How does an antibody hold a patch of protein that is part greasy and part charged? The site on this DUF2089 domain-containing protein from Chloroflexota sets a tyrosine and a proline among acidic and basic side chains, next to a short loop with exposed backbone. Covering such a surface displaces water, and the polar groups that get buried need new partners.

The target sequence is: MNKLPTLCPICRNDLEVTGLYCPHCDTSIQGHFAPTANPFNVLNQEQMHFLMTFIRCEGRFNRMEEELNLSYPTLRNRLQDILRLLGFEPKADEPVKFTAEERMRILDALASGEISPEEAQAQLAGKKSE

The starting binder, an antibody Fv, is: VH: DVQLQESGPSLVKPSQTLSLTCSVTGDSISSHAWSWIRKFPGNRLEYMGFVYEDGSAKYNPSLKSRISITRDTSKNQYYLDLNSVTTEDTATYYCANSPLDYWGQGTLVTVSA VL: DIVLTQSPATLSVTPGNSVSLSCRASQSVYKDFHWYQQKSHESPRLLIKYAKELASGIPSRFSGSGSGTDFTLSINSVETEDFGMYFCQQAYRDPLTFGGGTKLEIK

Predicted starting complex, target first:
Amino acid sequence: MNKLPTLCPICRNDLEVTGLYCPHCDTSIQGHFAPTANPFNVLNQEQMHFLMTFIRCEGRFNRMEEELNLSYPTLRNRLQDILRLLGFEPKADEPVKFTAEERMRILDALASGEISPEEAQAQLAGKKSE
Amino acid sequence: DVQLQESGPSLVKPSQTLSLTCSVTGDSISSHAWSWIRKFPGNRLEYMGFVYEDGSAKYNPSLKSRISITRDTSKNQYYLDLNSVTTEDTATYYCANSPLDYWGQGTLVTVSA
Amino acid sequence: DIVLTQSPATLSVTPGNSVSLSCRASQSVYKDFHWYQQKSHESPRLLIKYAKELASGIPSRFSGSGSGTDFTLSINSVETEDFGMYFCQQAYRDPLTFGGGTKLEIK
């Protein structure tokens, strides 16, 4: 079973889902459906495996080093790459400068339940190192 | 900006414990991992170990029976203790963050009778 | 332990010329590989991270390249401030290890 594409390969606009099939009762459903948004779609399979390991180890890097056989700085770098792809990483030592529109997008994501209060707080409190 | 400064004795006798302090300013010691590295005469560098954000430590296996790295979050300091030193432990000792992009100035420790 | 072998041990160069420094790992470290500079009476300074990324504040005459086990640091048009020691480091697996160093000196 292939992954559901979300962008048209010709014009790069968002695709709709027009058909669903249940193999258990042989029901077909036709319509115009939006694909479920999943912020983790930007992660590749290796990054998803890393994220699941991070969660299973409860964020404890010493346990992750044992499971993945990677050094601490490599693990930190892999986590930082994931944070950048998800849009969560604040730059150290310099506050992130948000436009009003960008800040509202984070607050809207919190209000809609797309992100947790902890995730929203981290994004809004970000800093940059210069 | 993060700054690190090593302090401690410059001369230690064989069989004693070498004890060094790293003082950190510009960041909280509990927010990051912090390392000890040493440079021997002849320019060989050795990564000694580090303390994680949660206060636990991991050591180079070549040193594991002799080394202890600890911290005091109230003083924003972390420490190196190296037991049973010999003249082969004469080196310049550096503290550094992990991933080694901020380093202290280094302190030369000579082990001599 | 992953052994890093740097060559040459010493490299003499006239300022203005370009040089390349080599580091070979005993096994693949992928991209988890860094270069440091240490001038006389100074602490090490990160030059190149992840094989190819220029560290903050480092002049663009420095560059890194390499794959798997073979890595190169290049300095275009060496300046007098560039003389000193250069170390490679792998960050792929514990214990972290450094190469033996290459001394860059004036010819």
């Amino acid at each position: 079973m292939n992954k559901l594409p979300t962008l048209c390969p010709i014009c790069r606009n968002d695709l709709e889902v027009t058909g669903l099939y249940c193999p258990h009762c042989d029901t077909s459903i036709q319509g115009h459906f939006a694909p479920t948004a999943n912020p983790f779609n930007v992660l590749n399979q290796e990054q998803m495996h890393f994220l699941m390991t991070f969660i299973r180890c409860e964020g404890r890097f010493n346990r992750m080093e044992e499971e993945l056989n990677l050094s601490y700085p490599t693990l930190r770098n892999r986590l930082q790459d994931i944070l950048r792809l998800l849009g969560f990483e604040p730059k150290a030592d310099e506050p992130v400068k948000f436009t009003a529109e960008e800040r509202m997008r984070i607050l809207d994501a919190l209000a809609s339940g797309e992100i947790s209060p902890e995730e929203a707080q981290a994004q809004l409190a970000g800093k940059k190192s210069e | 900006d993060v700054q690190l400064q090593e302090s401690g004795p410059s001369l230690v006798k064989p069989s004693q414990t070498l004890s060094l302090t790293c003082s950190v300013t510009g960041d909280s010691i509990s927010s990051h991992a912090w390392s000890w590295i040493r440079k021997f005469p002849g320019n060989r560098l050795e990564y000694m170990g580090f303390v994680y954000e949660d206060g636990s430590a991991k050591y180079n296996p070549s040193l594991k029976s002799r080394i202890s790295i600890t911290r005091d979050t109230s003083k924003n300091q972390y420490y190196l203790d190296l037991n049973s030193v010999t003249t082969e432990d004469t080196a310049t000792y550096y503290c550094a963050n992990s991933p080694l992009d901020y380093w202290g100035q280094g302190t030369l420790v000579t082990v001599s009778a | 332990d992953i052994v890093l072998t740097q060559s040459p041990a010493t490299l003499s160069v006239t300022p203005g010329n370009s040089v390349s420094l080599s580091c070979r790992a005993s096994q693949s470290v992928y991209k988890d590989f860094h270069w440091y500079q240490q001038k006389s009476h100074e602490s090490p300074r990160l030059l190149i991270k992840y094989a190819k990324e220029l560290a903050s504040g480092i002049p663009s005459r420095f560059s890194g390249s390499g794959s798997g086990t073979d890595f190169t640091l290049s300095i275009n048009s060496v300046e007098t401030e560039d003389f000193g020691m250069y170390f490679c480091q792998q960050a792929y697996r514990d214990p972290l290890t450094f190469g033996g160093g290459t001394k860059l000196e004036i010819k």

All structures and binding changes here are computed predictions, unconfirmed by measurement. Numbering runs sequentially along each chain and follows no antibody scheme. Binder residues are labelled heavy or light, and the rest belong to the target.

At the outset, the heavy chain surrounds Tyr72 and forms salt bridges with Glu65 and Arg76. The light chain follows the loop from Asn69 to Ser71 and reaches along the next helix to Arg78. Each design is built from the running best and compared with it.

With heavy Ser56 to Phe and heavy Tyr102 to His, the binder is predicted to grip the target about as well as before. The phenyl ring rests against Asn62, which the serine only grazes, while heavy position 102 has no lasting contact either way. Neither replacement is kept.

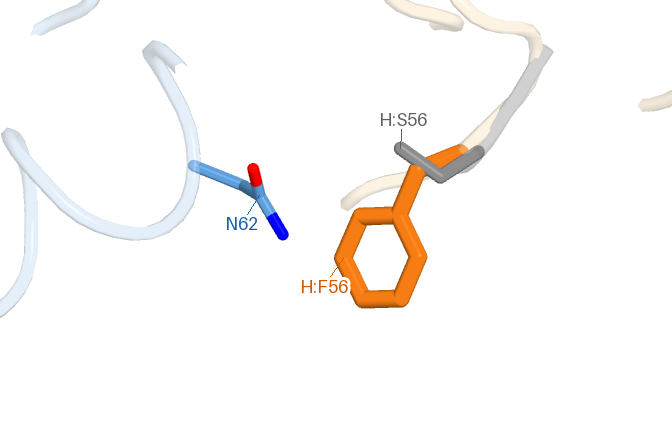
Heavy Ser56 to Phe beside Asn62, with the old side chain gray, the new one orange and the target blue. The close-ups each come from a single predicted structure, whose polar contacts are dashed; a bond that most other predictions lack is treated as absent in the text.

Heavy Ser98 to Leu improves the predicted affinity. In CDR-H3, the serine touches only Tyr72, whereas leucine lies against both Tyr72 and Pro73. Its branched hydrocarbon probably suits these two rings better than a small polar group does. Although heavy Glu53 stops packing against Tyr72, this design becomes the running best.

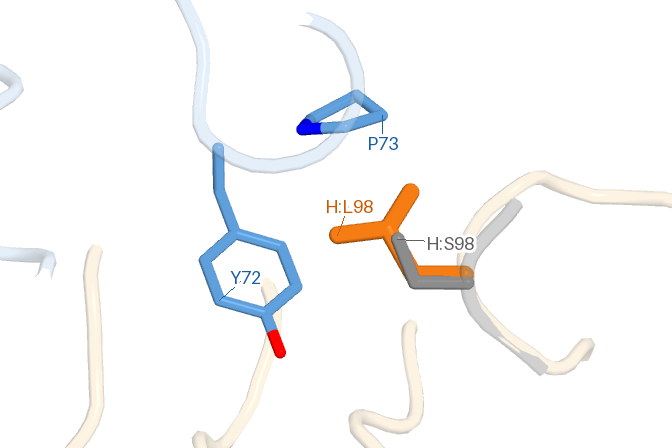
Heavy Ser98 to Leu, with target Tyr72 and Pro73.

For light Lys31 to Arg, the computed effect on binding is negligible. The positive charge is conserved and neither side chain holds on to the target, so the lysine stays.

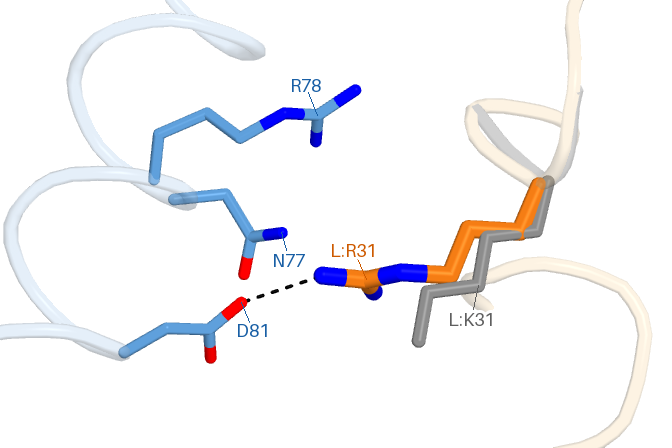
Light Lys31 to Arg, with target Asn77, Arg78 and Asp81.

With heavy Phe50 to Ser and heavy Tyr102 to Lys, the modelled grip weakens. Serine gives up the phenylalanine's contact with Tyr72, and light Asp32 loses its salt bridge to Arg78, though heavy Glu53 and heavy Pro99 gain packing. Since heavy position 102 remains out of contact, the missing phenyl ring is the likelier cause. Both replacements are dropped.

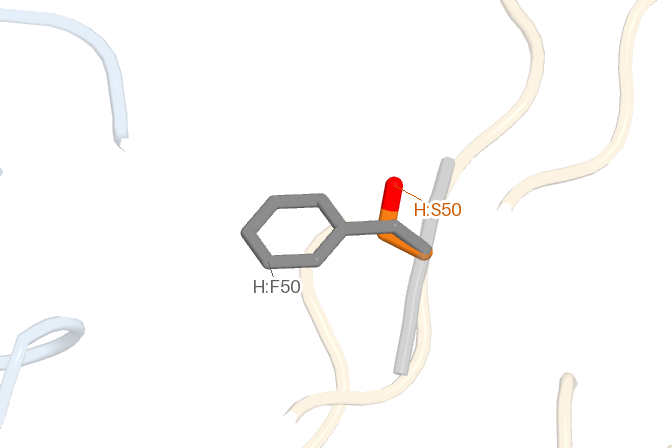
Heavy Phe50 to Ser, with no target residue near enough to draw.

Introduced together, light Lys49 to Glu and light Ser56 to Ala leave the expected affinity about where it is. Neither position engages the target before or after, which may explain why even a charge reversal passes unnoticed. The running best stands.

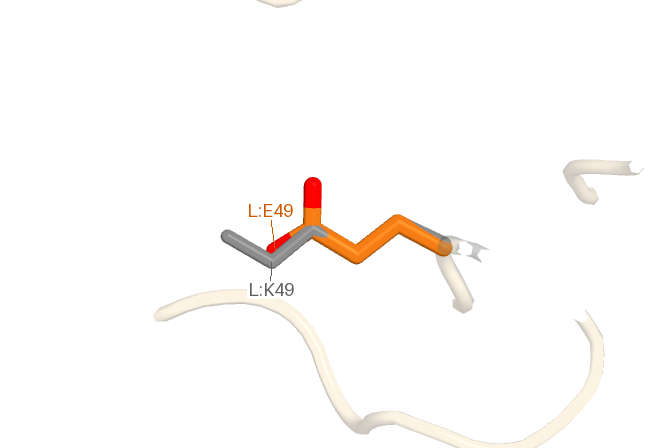
Light Lys49 to Glu, with no target residue in range.

The predicted effect of heavy Pro99 to Asn with light Leu54 to Tyr is favorable. The asparagine only brushes Pro73, as the proline does, and light position 54 stays off the target. The binder shifts, bringing heavy Glu53 back against Tyr72 and taking heavy Ala33 away from it. These contacts do not explain the gain, but both replacements carry forward.

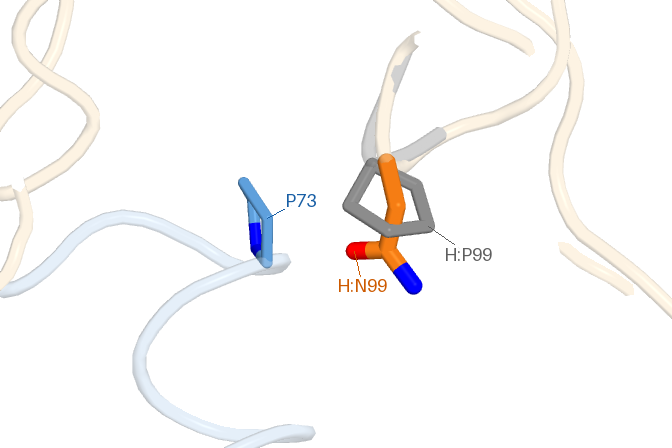
Heavy Pro99 to Asn, with target Pro73.

With heavy Tyr52 to Glu, the binder is expected to hold the target far less well. The tyrosine does two jobs, hydrogen bonding to Glu65 and leaning on Tyr72. The new design cannot be placed reliably, so its contacts are unknown, but removing a ring and putting an acid near Glu65 plausibly undoes both. The tyrosine stays.

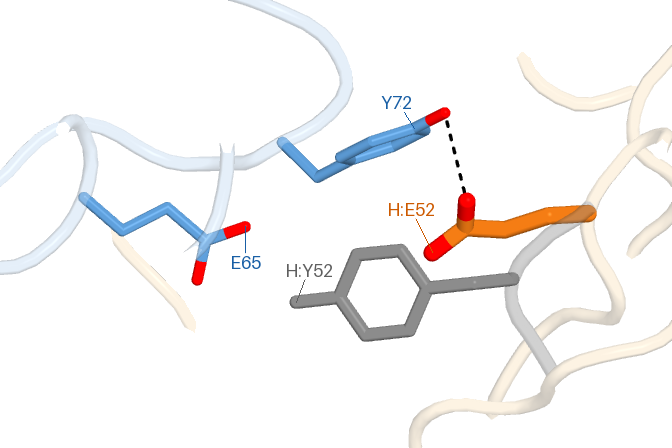
Heavy Tyr52 to Glu, with target Glu65 and Tyr72.

Light Ala91 to Val and light Leu96 to Ala roughly conserve the modelled affinity. Light position 91 bonds to Ser71 and Thr74 through its backbone, which valine also supplies. The binder shifts, losing the contact from light position 96 to Pro73 and the hydrogen bond from light Tyr50 to Asn77, at no evident net cost. The pair is set aside.

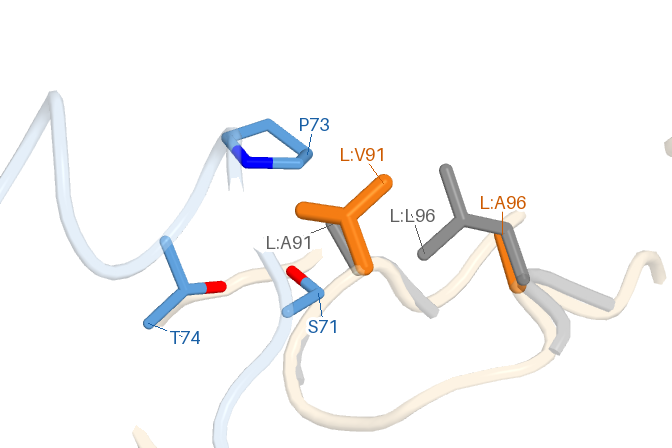
Light Ala91 to Val and light Leu96 to Ala, with target Ser71, Pro73 and Thr74.

For heavy Gly26 to Lys with heavy Lys58 to Tyr, the computed effect is strongly unfavorable. Neutral tyrosine cannot reproduce the salt bridge from heavy Lys58 to Glu65, and the binder moves. That lost charge pair is a likely cause, although replacing a glycine can strain a loop even away from the target. Neither is retained.

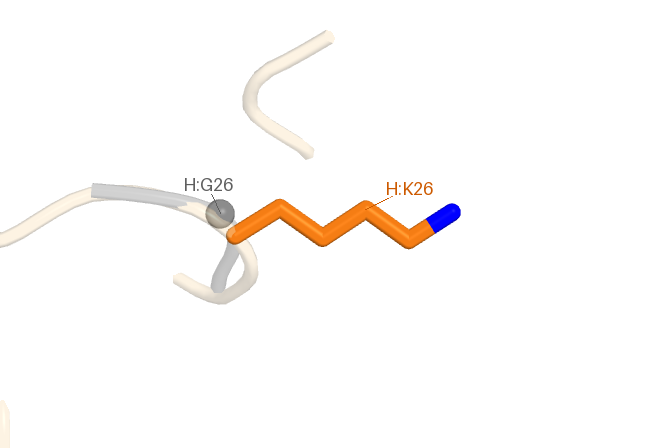
Heavy Gly26 to Lys, with no target residue close enough to show.

With light Ala91 to Ser and light Asp94 to Tyr, the predicted grip tightens. The aspartate sits close to Glu65, negative charge against negative charge. Tyrosine instead packs against Glu65 and hydrogen bonds to it, keeps the Ser71 contact and bonds to the backbone of Tyr72. The serine preserves the backbone bonds of light position 91. Elsewhere, light Asp32 gains a hydrogen bond to Thr74, while light Tyr50 loses its bond to Asn77.

Turning repulsion into attraction is a reasonable explanation, though neither replacement is tested alone. Both join the running best.

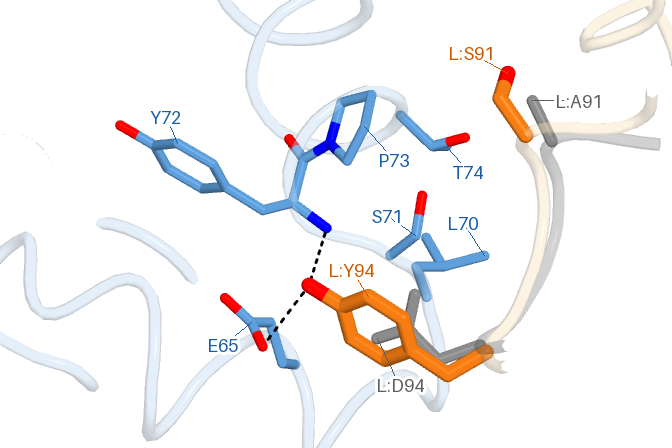
Light Asp94 to Tyr and light Ala91 to Ser, with target Glu65 and Leu70 through Thr74.

Heavy Ile29 to Val gives much the same computed affinity. It trims one carbon from a residue with no persistent target contact, and is not adopted.

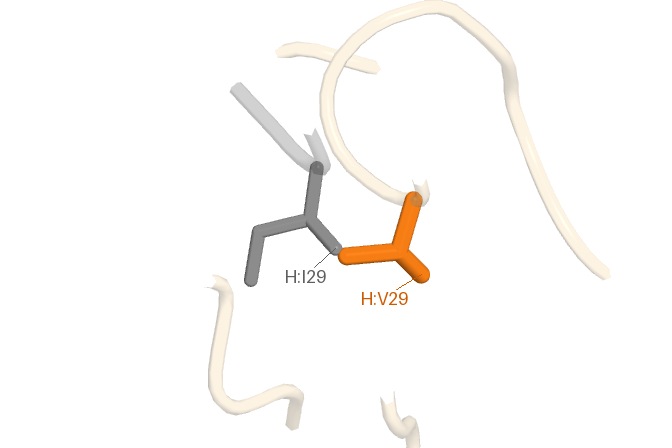
Heavy Ile29 to Val, with no target residue within drawing distance.

The modelled effect of light Leu96 to Thr is unfavorable. Leucine only skims Ser71 and Pro73, and threonine loses even that. Meanwhile, light Tyr94 lets go of Glu65 and light Asp32 loses its hydrogen bond to Thr74, although light Tyr50 regains its bond to Asn77. The leucine, which stays, may serve to position its neighbors.

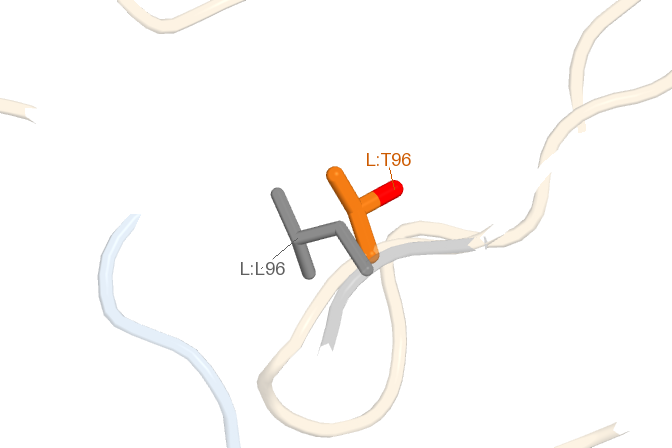
Light Leu96 to Thr, with no target residue near enough to appear.

With light Tyr92 to Asn and light Tyr94 to Leu, the binder is predicted to grip less well. Asparagine keeps the backbone bond to Ser71 but no longer covers Leu70. Leucine still touches Ser71 but has no hydroxyl, and the bonds to Glu65 and Tyr72 disappear. The binder also shifts. Either missing ring could matter, and both tyrosines remain in the running best.

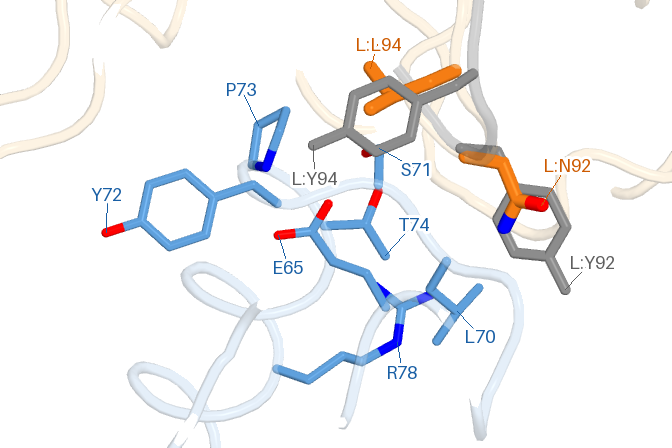
Light Tyr94 to Leu and light Tyr92 to Asn, with target residues including Glu65, Leu70, Ser71 and Tyr72.

Together, heavy Gly26 to Glu and light Leu96 to Val lower the expected affinity, and are discarded. Neither new residue contacts the target consistently, and light Tyr94 again loses Glu65. The heavy replacement may contribute, but the pattern suggests that light Leu96 supports this tyrosine. That would also fit the tolerance of alanine in the earlier design, which lacks light Tyr94.

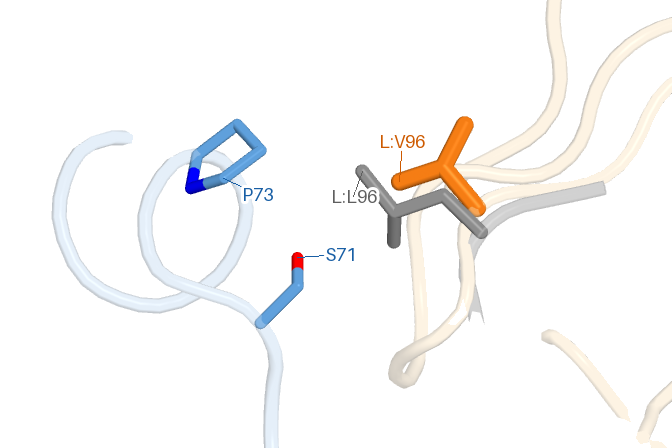
Light Leu96 to Val, with target Ser71 and Pro73.

For heavy Lys58 to Glu with light Asp32 to Glu, the prediction is a large loss of binding, with no dependable model of the complex. The first replacement turns the positive partner of Glu65 into a like charge. The second lengthens an acid that already reaches Thr74 and Arg78. Repulsion seems the stronger suspect, but the two cannot be separated, and neither is kept.

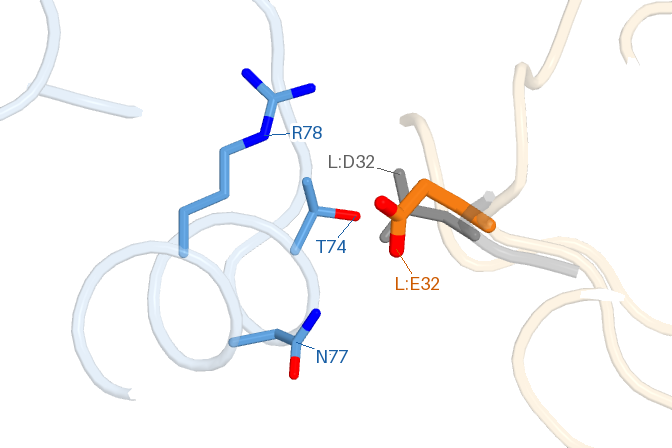
Light Asp32 to Glu, with target Thr74, Asn77 and Arg78.

With heavy Leu98 to Tyr, the computed grip loosens. Tyrosine keeps Tyr72 and Pro73 and extends to Arg76, while heavy Ala33 and heavy Tyr52 gain packing. However, heavy Glu53 no longer rests on Tyr72, and hydrogen bonds from light Asp32 to Thr74 and light Tyr94 to Glu65 break. The larger ring may unsettle the surrounding fit, so leucine stays.

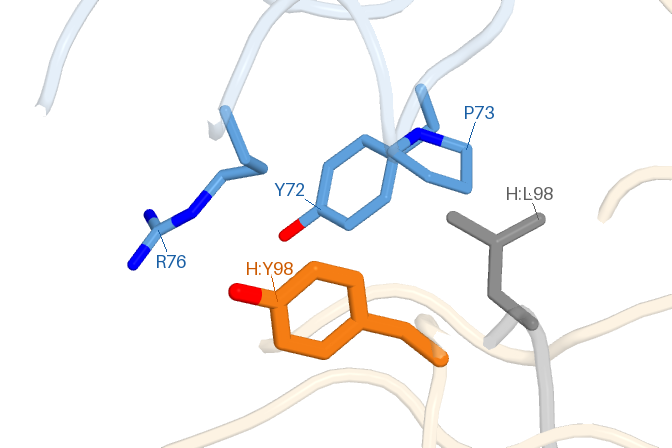
Heavy Leu98 to Tyr, with target Tyr72, Pro73 and Arg76.

The best design overall carries heavy Ser98 to Leu, heavy Pro99 to Asn, light Leu54 to Tyr, light Ala91 to Ser and light Asp94 to Tyr. It is predicted to bind far better than the start, with moderate confidence in the modelled interface.

Its sequence is: VH: DVQLQESGPSLVKPSQTLSLTCSVTGDSISSHAWSWIRKFPGNRLEYMGFVYEDGSAKYNPSLKSRISITRDTSKNQYYLDLNSVTTEDTATYYCANLNLDYWGQGTLVTVSA VL: DIVLTQSPATLSVTPGNSVSLSCRASQSVYKDFHWYQQKSHESPRLLIKYAKEYASGIPSRFSGSGSGTDFTLSINSVETEDFGMYFCQQSYRYPLTFGGGTKLEIK

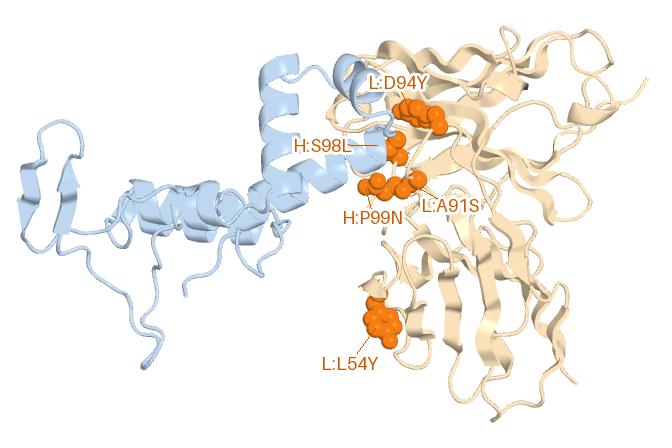
The whole final complex, with the target pale blue, the binder pale orange and side chains that differ from the start as orange spheres.

For this target, the predictions favor a snug nonpolar cover over Tyr72 and Pro73, with aromatic rings at heavy positions 50 and 52 and a medium-sized leucine at heavy position 98. Around Glu65 they favor a positive charge and hydrogen bond donors, supplied by heavy Lys58, heavy Tyr52 and light Tyr94, the last apparently braced by light Leu96. The best design also keeps acids at heavy position 53 and light position 32, facing Arg76 and Arg78, and holds the target loop with light positions 91 to 93, partly through backbone bonds.

The same predictions argue against placing acids near Glu65, stripping rings from the interface, shrinking light Leu96 once light Tyr94 is present, or crowding heavy position 98 for the sake of extra contact.